# Substitutions in a minibinder against a Nocardia subtilisin inhibitor domain-containing protein

Target sequence: MSAVAAGMAVAALAAAPAQADPPPGPDLSALILTVTHGNTPVRTAVLMCSPMALGTHPQAVSACDELNAVGGNFDALRGQPIRFCSMLYDPVTLTADGFWHGTPVSWRQSFPNQCMAINHSNYVFTF

Starting binder sequence: NDDDDVELVKEVLSAIMRAQGKNKDGKDYAKEAYEEVKELADKFMESGKLSPPFVEMIKTLLEYFKSQIKN

Structure prediction before any mutation:
């Protein structure tokens, strides 16, 4: 979403939210990541990317590098194409909740099956 | 264990969010975040159930917020 600032009189309601005006609070990037089959969480990882790459994620540095490459935009993550994905419906939901450089994050996306979900990232949801 | 790690992180993130909401202009955000995270960390570390990578993460967060406190 593009930011618009401007002088604004009445048009203040037209100003989109997007541009960061005051800096957010401390530069924290820390997230709880989950992979859920149906309604029961299967895997959970804690990932901190700022002030440094830490957490319970087994590949925290690589996961943080992947997120940094897309500016924390989880929708923009691109994994490697998987050569074969069945279209069998066995849904998997990926979530991320926390902060990215001081900005709250609440992201969720469902996939038809695990093969499709794995294709969404190389590292971030590999745990 | 992993359940205790995840629960602490949920409480820590909630505490940081509360500190951020109370201090929109940023004056006391770091101090409030530091104090709440420290209280939670002390509570959970007393349990002895936190994994080592998570203990390091919490210590890093505490040092970070402490360094951001403005006098």
């Amino acid at each position: 979403m593009s930011a618009v600032a401007a002088g604004m009189a009445v048009a203040a309601l037209a100003a989109a939210p997007a541009q960061a005006d005051p800096p957010p609070g401390p530069d924290l990037s820390a997230l709880i990541l989950t992979v859920t089959h149906g309604n029961t969480p299967v895997r959970t990882a804690v990932l901190m990317c700022s002030p440094m790459a830490l957490g319970t994620h087994p590949q925290a540095v690589s996961a943080c590098d992947e997120l940094n490459a897309v500016g924390g935009n989880f929708d923009a993550l691109r994994g490697q194409p998987i050569r074969f994905c069945s279209m069998l419906y066995d849904p998997v939901t990926l979530t991320a909740d926390g902060f990215w450089h001081g900005t709250p994050v609440s992201w969720r996306q469902s996939f038809p099956n695990q093969c499709m979900a794995i294709n969404h990232s190389n590292y971030v949801f590999t745990f | 264990n992993d359940d205790d790690d995840v629960e602490l992180v949920k409480e820590v993130l909630s505490a940081i969010m509360r500190a951020q909401g109370k201090n929109k202009d940023g004056k006391d955000y770091a101090k409030e975040a530091y104090e709440e995270v420290k209280e939670l960390a002390d509570k959970f570390m007393e349990s002895g159930k936190l994994s080592p990578p998570f203990v390091e993460m919490i210590k890093t967060l505490l040092e970070y917020f402490k360094s951001q406190i403005k006098n």

The site combines strand residues of the target, including Ile32, Val46 and Met48, with loops carrying Pro26, Met52, Leu54 and Phe99. The 71-residue binder meets this largely nonpolar surface mainly through helices 1 and 3. All structures and outcomes here are computed, and no binding has been measured.

## 1. T60N

What happens when the binder's Thr60, in helix 3, becomes asparagine?

Prediction: T60N is computed to be strongly unfavorable relative to the starting design. Thr60 lies against the target's Met48, Met52 and Leu54, whereas the candidate cannot be placed reliably. A polar amide probably suits this greasy patch less well than threonine's compact, methyl-bearing branch.

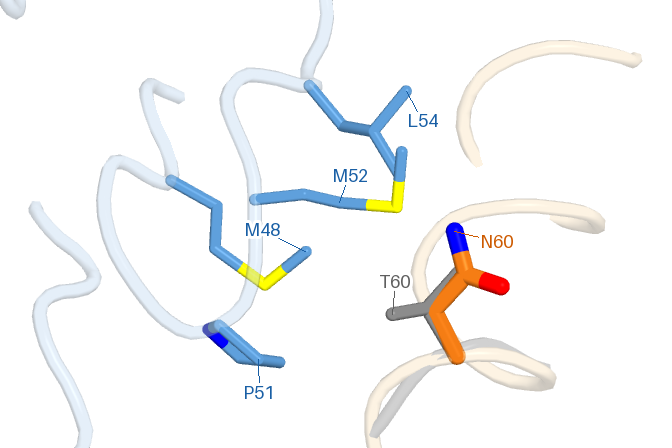
T60N overlaid on the earlier pose, with the old side chain gray, the new one orange, and target Met48, Pro51, Met52 and Leu54 blue. These views use one predicted model apiece and draw its polar contacts as dashes; the discussion ignores those that don't recur across predictions.

## 2. Y64R

How does arginine fare in place of the binder's Tyr64, in helix 3?

Prediction: Y64R is predicted to impair binding. Tyrosine touches the target's Pro26, Asp27 and Pro51 and hydrogen-bonds to the Asp27 backbone. No dependable pose emerges with arginine, which may be a poor substitute for a flat ring among prolines.

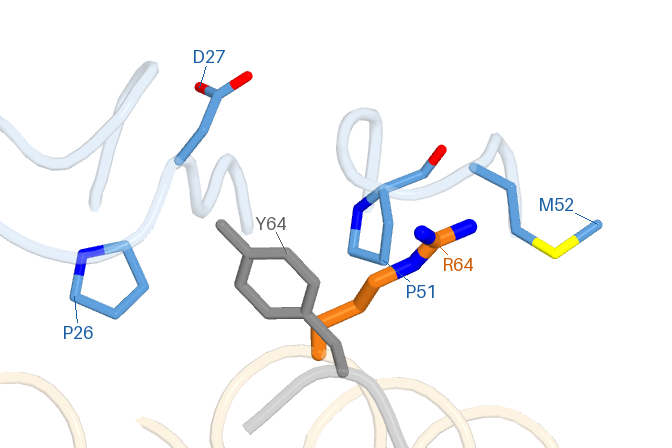
Y64R overlaid on the earlier pose, beside target Pro26, Asp27, Pro51 and Met52.

## 3. L61I

What follows from exchanging the binder's Leu61, in helix 3, for isoleucine?

Prediction: L61I is predicted to improve binding. Leucine only grazes the target's Leu28 and Met48, while isoleucine settles against Met48, although binder Ile16 loses contact with target Leu28. Branching nearer the backbone may fill this space better. With L61I, this candidate becomes the best design so far.

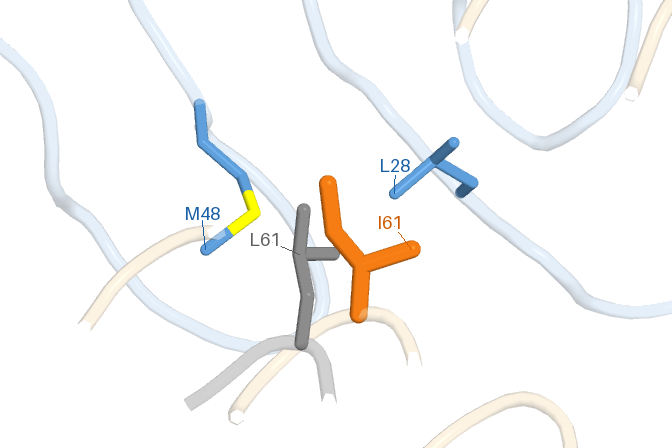
L61I beside target Leu28 and Met48.

## 4. G26Y

What does tyrosine do in place of Gly26, in a binder loop?

Prediction: G26Y is computed to be roughly neutral and is not kept. Glycine scarcely reaches the target's Pro24; tyrosine covers Pro24, Gly25 and Pro26. Binder Leu13 also gains target Ala30, while binder Thr60 loses target Met48, so gains and losses may cancel.

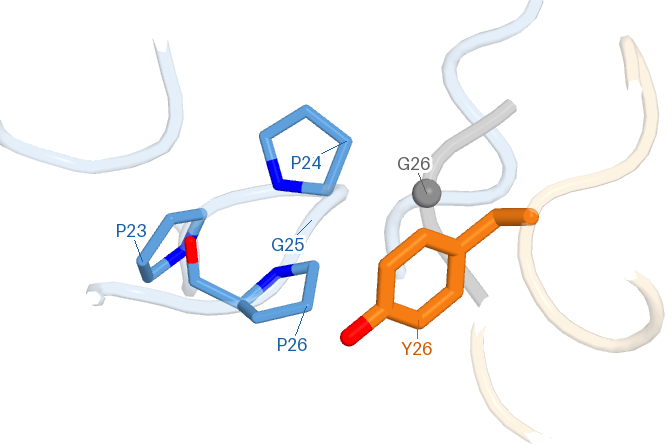
G26Y beside target Pro23, Pro24, Gly25 and Pro26.

## 5. L13V

How does valine compare with the binder's Leu13, in helix 1?

Prediction: L13V is predicted to impair binding severely. Leucine spans the target's Ile32 and Phe99, and with valine the binder's placement becomes uncertain. Bridging these residues seems to depend on leucine's particular length and shape.

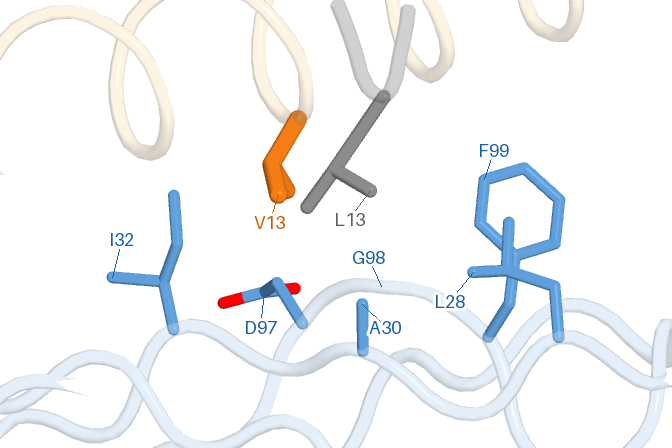
L13V with target residues including Ala30, Ile32 and Phe99.

## 6. Q20L

What if the binder's Gln20, in helix 1, becomes leucine?

Prediction: The substitution is computed to be unfavorable. In the best design so far, glutamine rests on the target's Phe99 and hydrogen-bonds to the Gly102 backbone. Leucine keeps the Phe99 contact, but its side chain cannot form that bond, which is the likely cost.

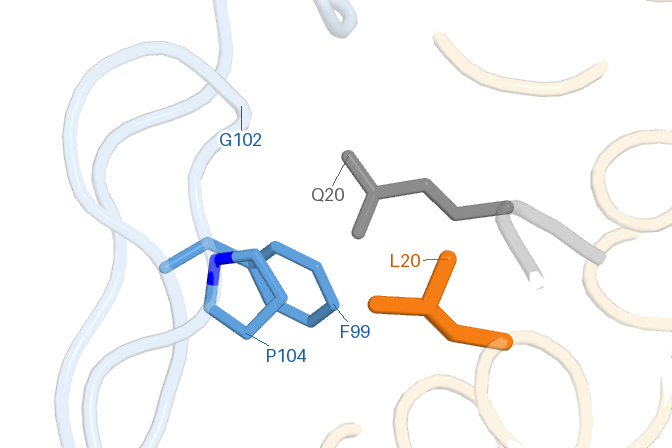
Q20L beside target Phe99, Gly102 and Pro104.

## 7. Q20M

How does methionine fare at the same binder position?

Prediction: Q20M is predicted to impair binding greatly. Methionine also retains the target's Phe99 and forfeits the hydrogen bond to Gly102. The contacts do not explain why the penalty exceeds leucine's.

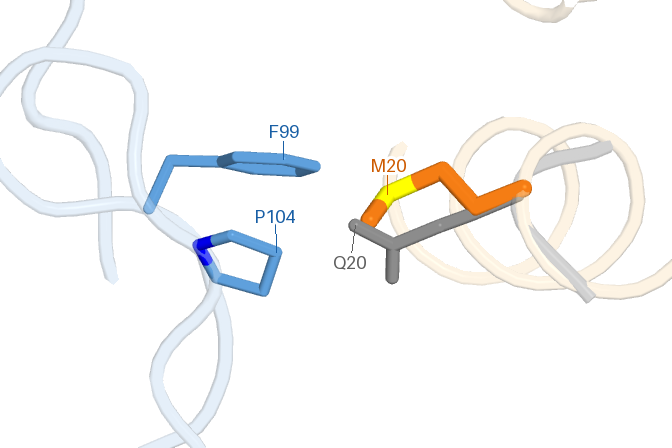
Q20M near target Phe99 and Pro104, with the old binder overlaid on the new pose.

## 8. Q20E

What is the effect of glutamate in place of the binder's Gln20?

Prediction: This candidate is computed to be unfavorable. Glutamate meets the target's Pro104 instead of Phe99 and Gly102. Binder Leu13 and Thr60 lose target Phe99 and Met48, respectively, while binder Phe54 gains target Gly55. Although shaped like glutamine, charged glutamate has no side-chain hydrogen-bond donor, which the target backbone may require.

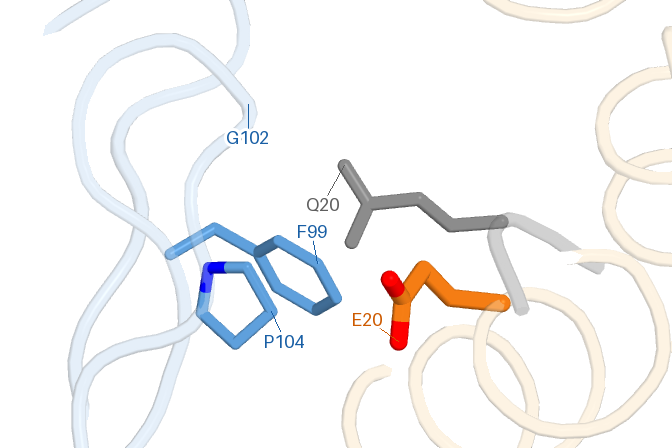
Q20E beside target Phe99, Gly102 and Pro104.

## 9. Q68D

What happens when the binder's Gln68, in helix 3, becomes aspartate?

Prediction: Q68D is computed to be highly unfavorable. Both side chains touch the target's Pro26, but binder Val9 loses target Ile32. A negative charge against a nonpolar ring may be costly, though the contacts alone hardly account for so large an effect.

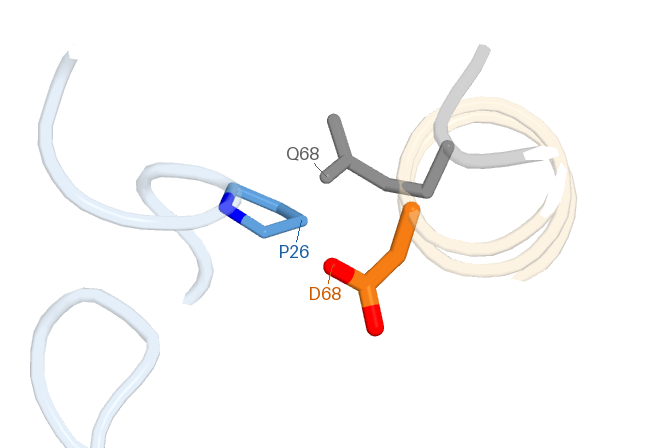
Q68D near target Pro26, with the old binder overlaid on the new pose.

## 10. K10M

How does methionine compare with the binder's Lys10, in helix 1?

Prediction: Methionine is predicted to impair binding sharply. Lysine leans on the target's Ile32, while the candidate has no trustworthy pose. Lysine may serve by offering its hydrocarbon stem for packing while its charged tip stays in water.

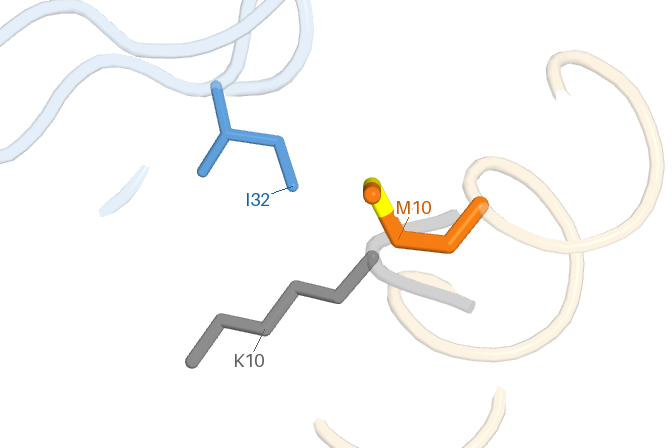
K10M beside target Ile32.

## 11. T60L

What does leucine do in place of the binder's Thr60?

Prediction: T60L is computed to be unfavorable. In the best design so far, threonine nestles among the target's Met48, Pro51, Met52 and Leu54; leucine reaches only Met52. Together with T60N, this suggests that compact shape matters here, beyond nonpolar character.

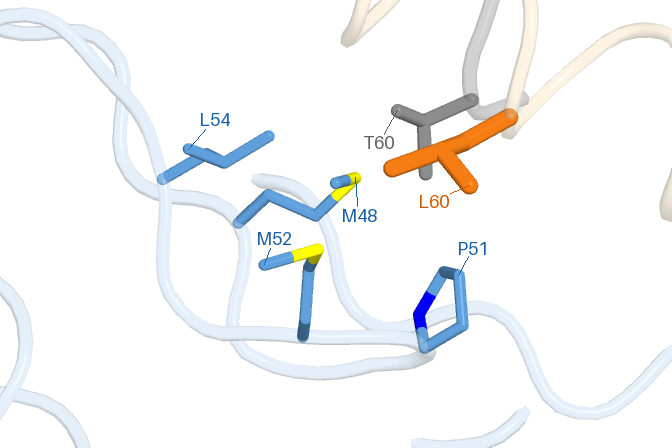
T60L beside target Met48, Pro51, Met52 and Leu54.

## 12. Q20S

What follows from replacing the binder's Gln20 with serine?

Prediction: Serine is computed to be strongly unfavorable. Glutamine's contacts with the target's Phe99 and Gly102 vanish, and nothing lasting replaces them. Serine can donate a hydrogen bond but is probably too short. Every replacement tried here loses the bond to Gly102.

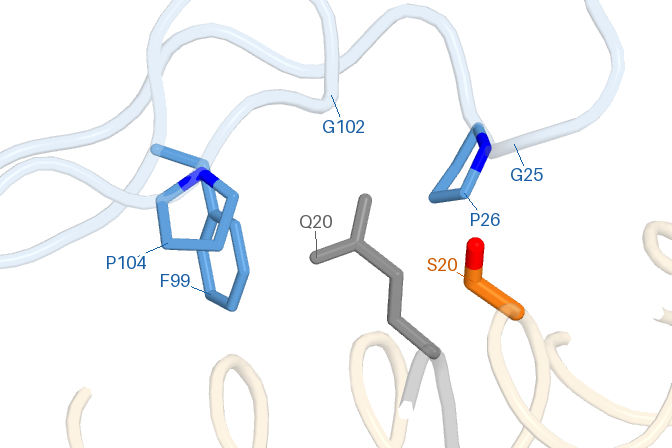
Q20S with target residues including Phe99, Gly102 and Pro104.

## 13. Y29R

What if the binder's Tyr29, in helix 2, becomes arginine?

Prediction: Y29R is predicted to impair binding. Tyrosine sits against the target's Pro26, whereas arginine finds no stable partner on the target. A new contact between binder Leu13 and target Ala30 apparently does not compensate.

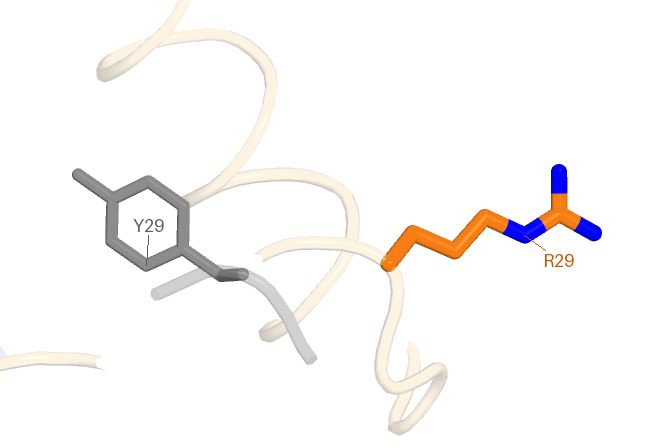
Y29R with the old binder overlaid on the new pose and no target residue near enough to draw.

## 14. Y29L

How does leucine fare in place of the binder's Tyr29?

Prediction: Y29L is computed to be unfavorable. Leucine loses the target's Pro26 and makes no persistent contact instead. Since neither a charged nor an aliphatic replacement holds the proline, the aromatic ring's reach and flat face probably matter.

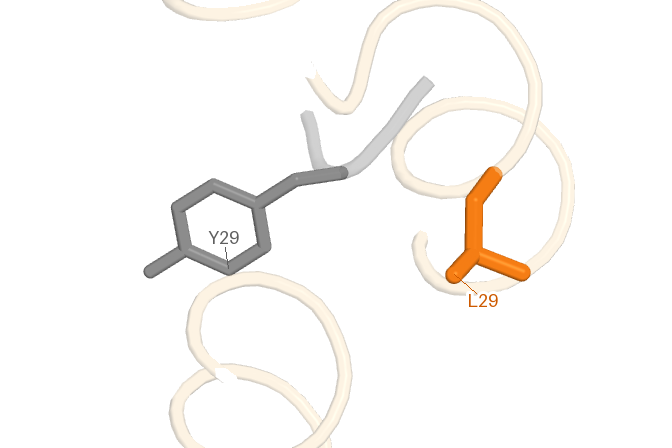
Y29L with the old binder overlaid on the new pose and no target residue within drawing range.

## 15. E56L

What is the effect of leucine in place of the binder's Glu56, in helix 3?

Prediction: E56L is computed to be favorable. Glutamate has no consistent contact with the target, while leucine rests on the target's Leu54, plausibly extending the nonpolar interface. E56L joins L61I in the best design so far.

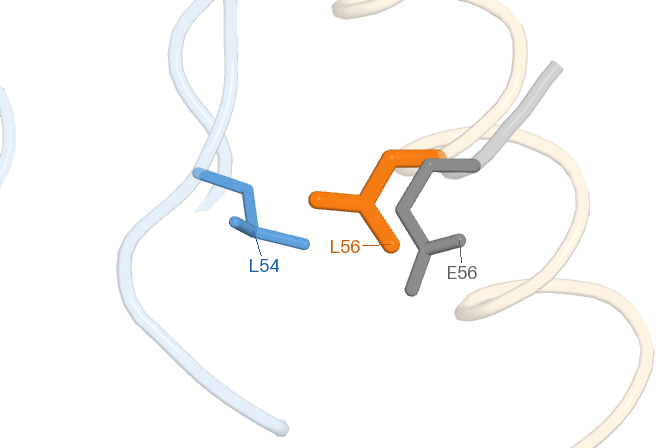
E56L beside target Leu54.

## 16. L13F

How does phenylalanine compare with the binder's Leu13?

Prediction: L13F is predicted to impair binding. The ring keeps the target's Ile32 and Phe99 and adds Ala30, Leu31 and Gly98. However, binder Tyr29 loses a hydrogen bond that it now makes to the target's Pro26 backbone, and binder Phe65 loses target Leu28. Extra bulk may disturb the fit elsewhere, leaving leucine preferable to both larger and smaller residues.

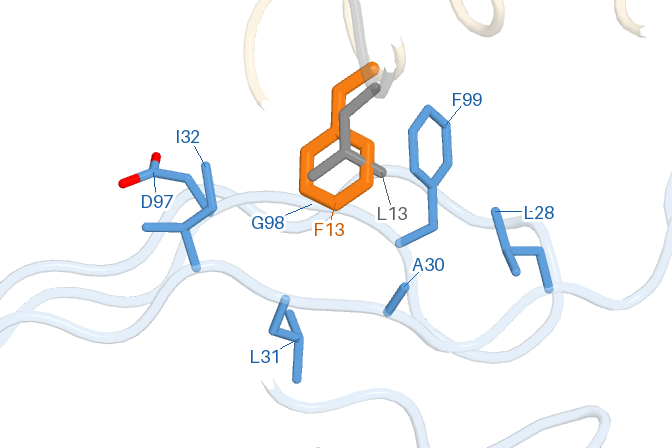
L13F with target residues including Ala30, Leu31, Ile32, Gly98 and Phe99.

## 17. F54H

What happens when the binder's Phe54, in helix 3, becomes histidine?

Prediction: The substitution is computed to be unfavorable. Phenylalanine contacts the target's Val46 and Thr56; histidine keeps Thr56, loses Val46 and hydrogen-bonds to the Gly55 backbone. The binder shifts, its Val6 gaining target Thr56 and its Leu13 gaining target Ala30 and Leu31. Binder Val9 leaves target Ile32, and binder Gln20 and Tyr29 lose their hydrogen bonds to the target backbone. These losses probably outweigh the gains.

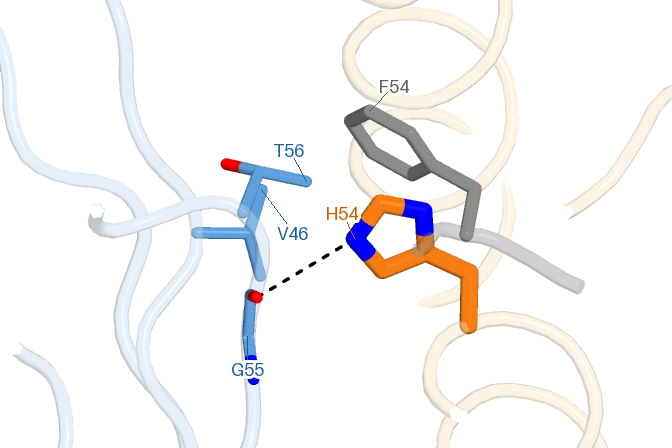
F54H beside target Val46, Gly55 and Thr56.

## 18. V9A

What does alanine do in place of the binder's Val9, in helix 1?

Prediction: V9A is predicted to improve binding. Like valine, alanine touches the target's Ile32 and Val46. Binder Asp5 and Met57 gain target Thr56 and Gly55, respectively, although binder Tyr29 loses its hydrogen bond to target Pro26. The smaller side chain may let the helices settle closer. V9A is carried into the best design so far.

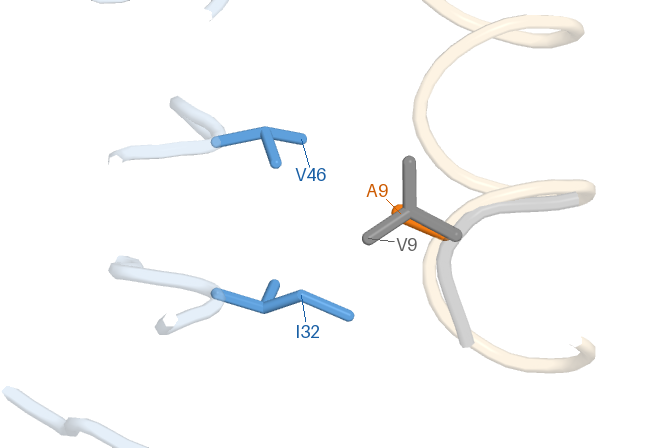
V9A beside target Ile32 and Val46.

## 19. M57F

What if the binder's Met57, in helix 3, becomes phenylalanine?

Prediction: M57F is computed to be unfavorable. The ring retains the target's Val46, Met48 and Leu54 and trades Gly55 for the target's Ala30. Binder Thr60 gains target Pro51, but binder Asp5 and Ala30 lose target Thr56 and Pro26, respectively. Flexible methionine may follow this surface better than a rigid ring.

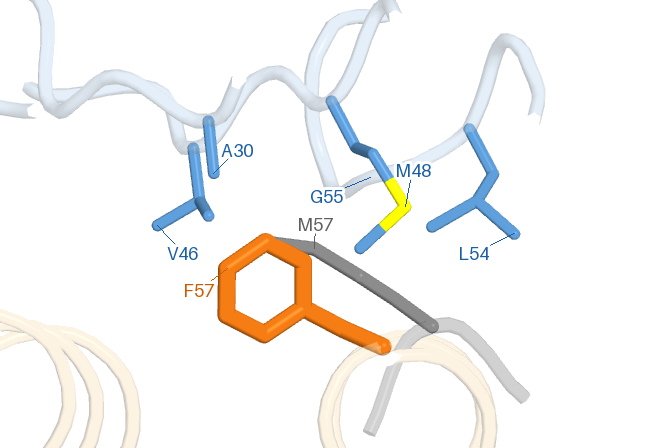
M57F beside target Ala30, Val46, Met48, Leu54 and Gly55.

## What this target wants from a binder

The best design overall carries V9A, E56L and L61I. It is predicted to bind far better than the starting design, and its interface is modelled with confidence.

Final binder sequence: NDDDDVELAKEVLSAIMRAQGKNKDGKDYAKEAYEEVKELADKFMESGKLSPPFVLMIKTILEYFKSQIKN

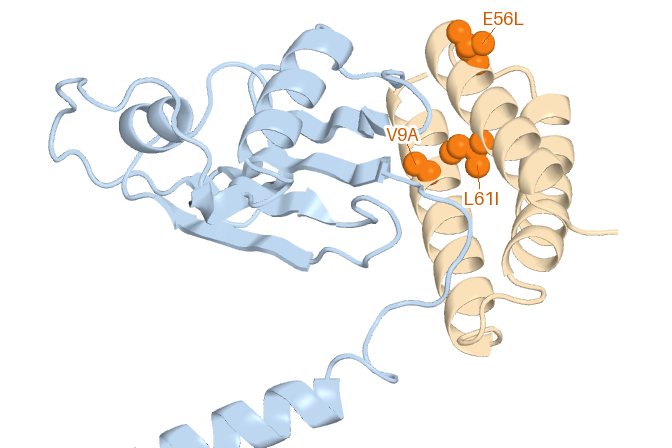
The final complex, with the target pale blue, the binder pale orange and the substituted side chains as orange spheres.

In binder helix 1, the predictions favor a small Ala9 against target Ile32 and Val46, Lys10 alongside target Ile32, and a medium-sized Leu13 bridging target Ile32 and Phe99. Binder Gln20 appears to supply both the reach and the amide needed to bond with the target's Gly102 backbone.

In binder helix 3, they favor nonpolar Phe54 and Leu56, flexible Met57, and beta-branched Thr60 and Ile61 over the target patch around Val46, Met48 and Leu54. Around the target's Pro26, they favor the binder's aromatic Tyr29 and Tyr64 and its neutral Gln68.

The predictions argue against giving up those tyrosine rings, replacing Gln20 or Lys10, resizing Leu13, or putting aspartate at binder position 68. They also disfavor histidine at 54, phenylalanine at 57, and asparagine or leucine at 60. Added local contact is no guarantee of a predicted gain, so each side chain is best judged by its effect on the whole interface.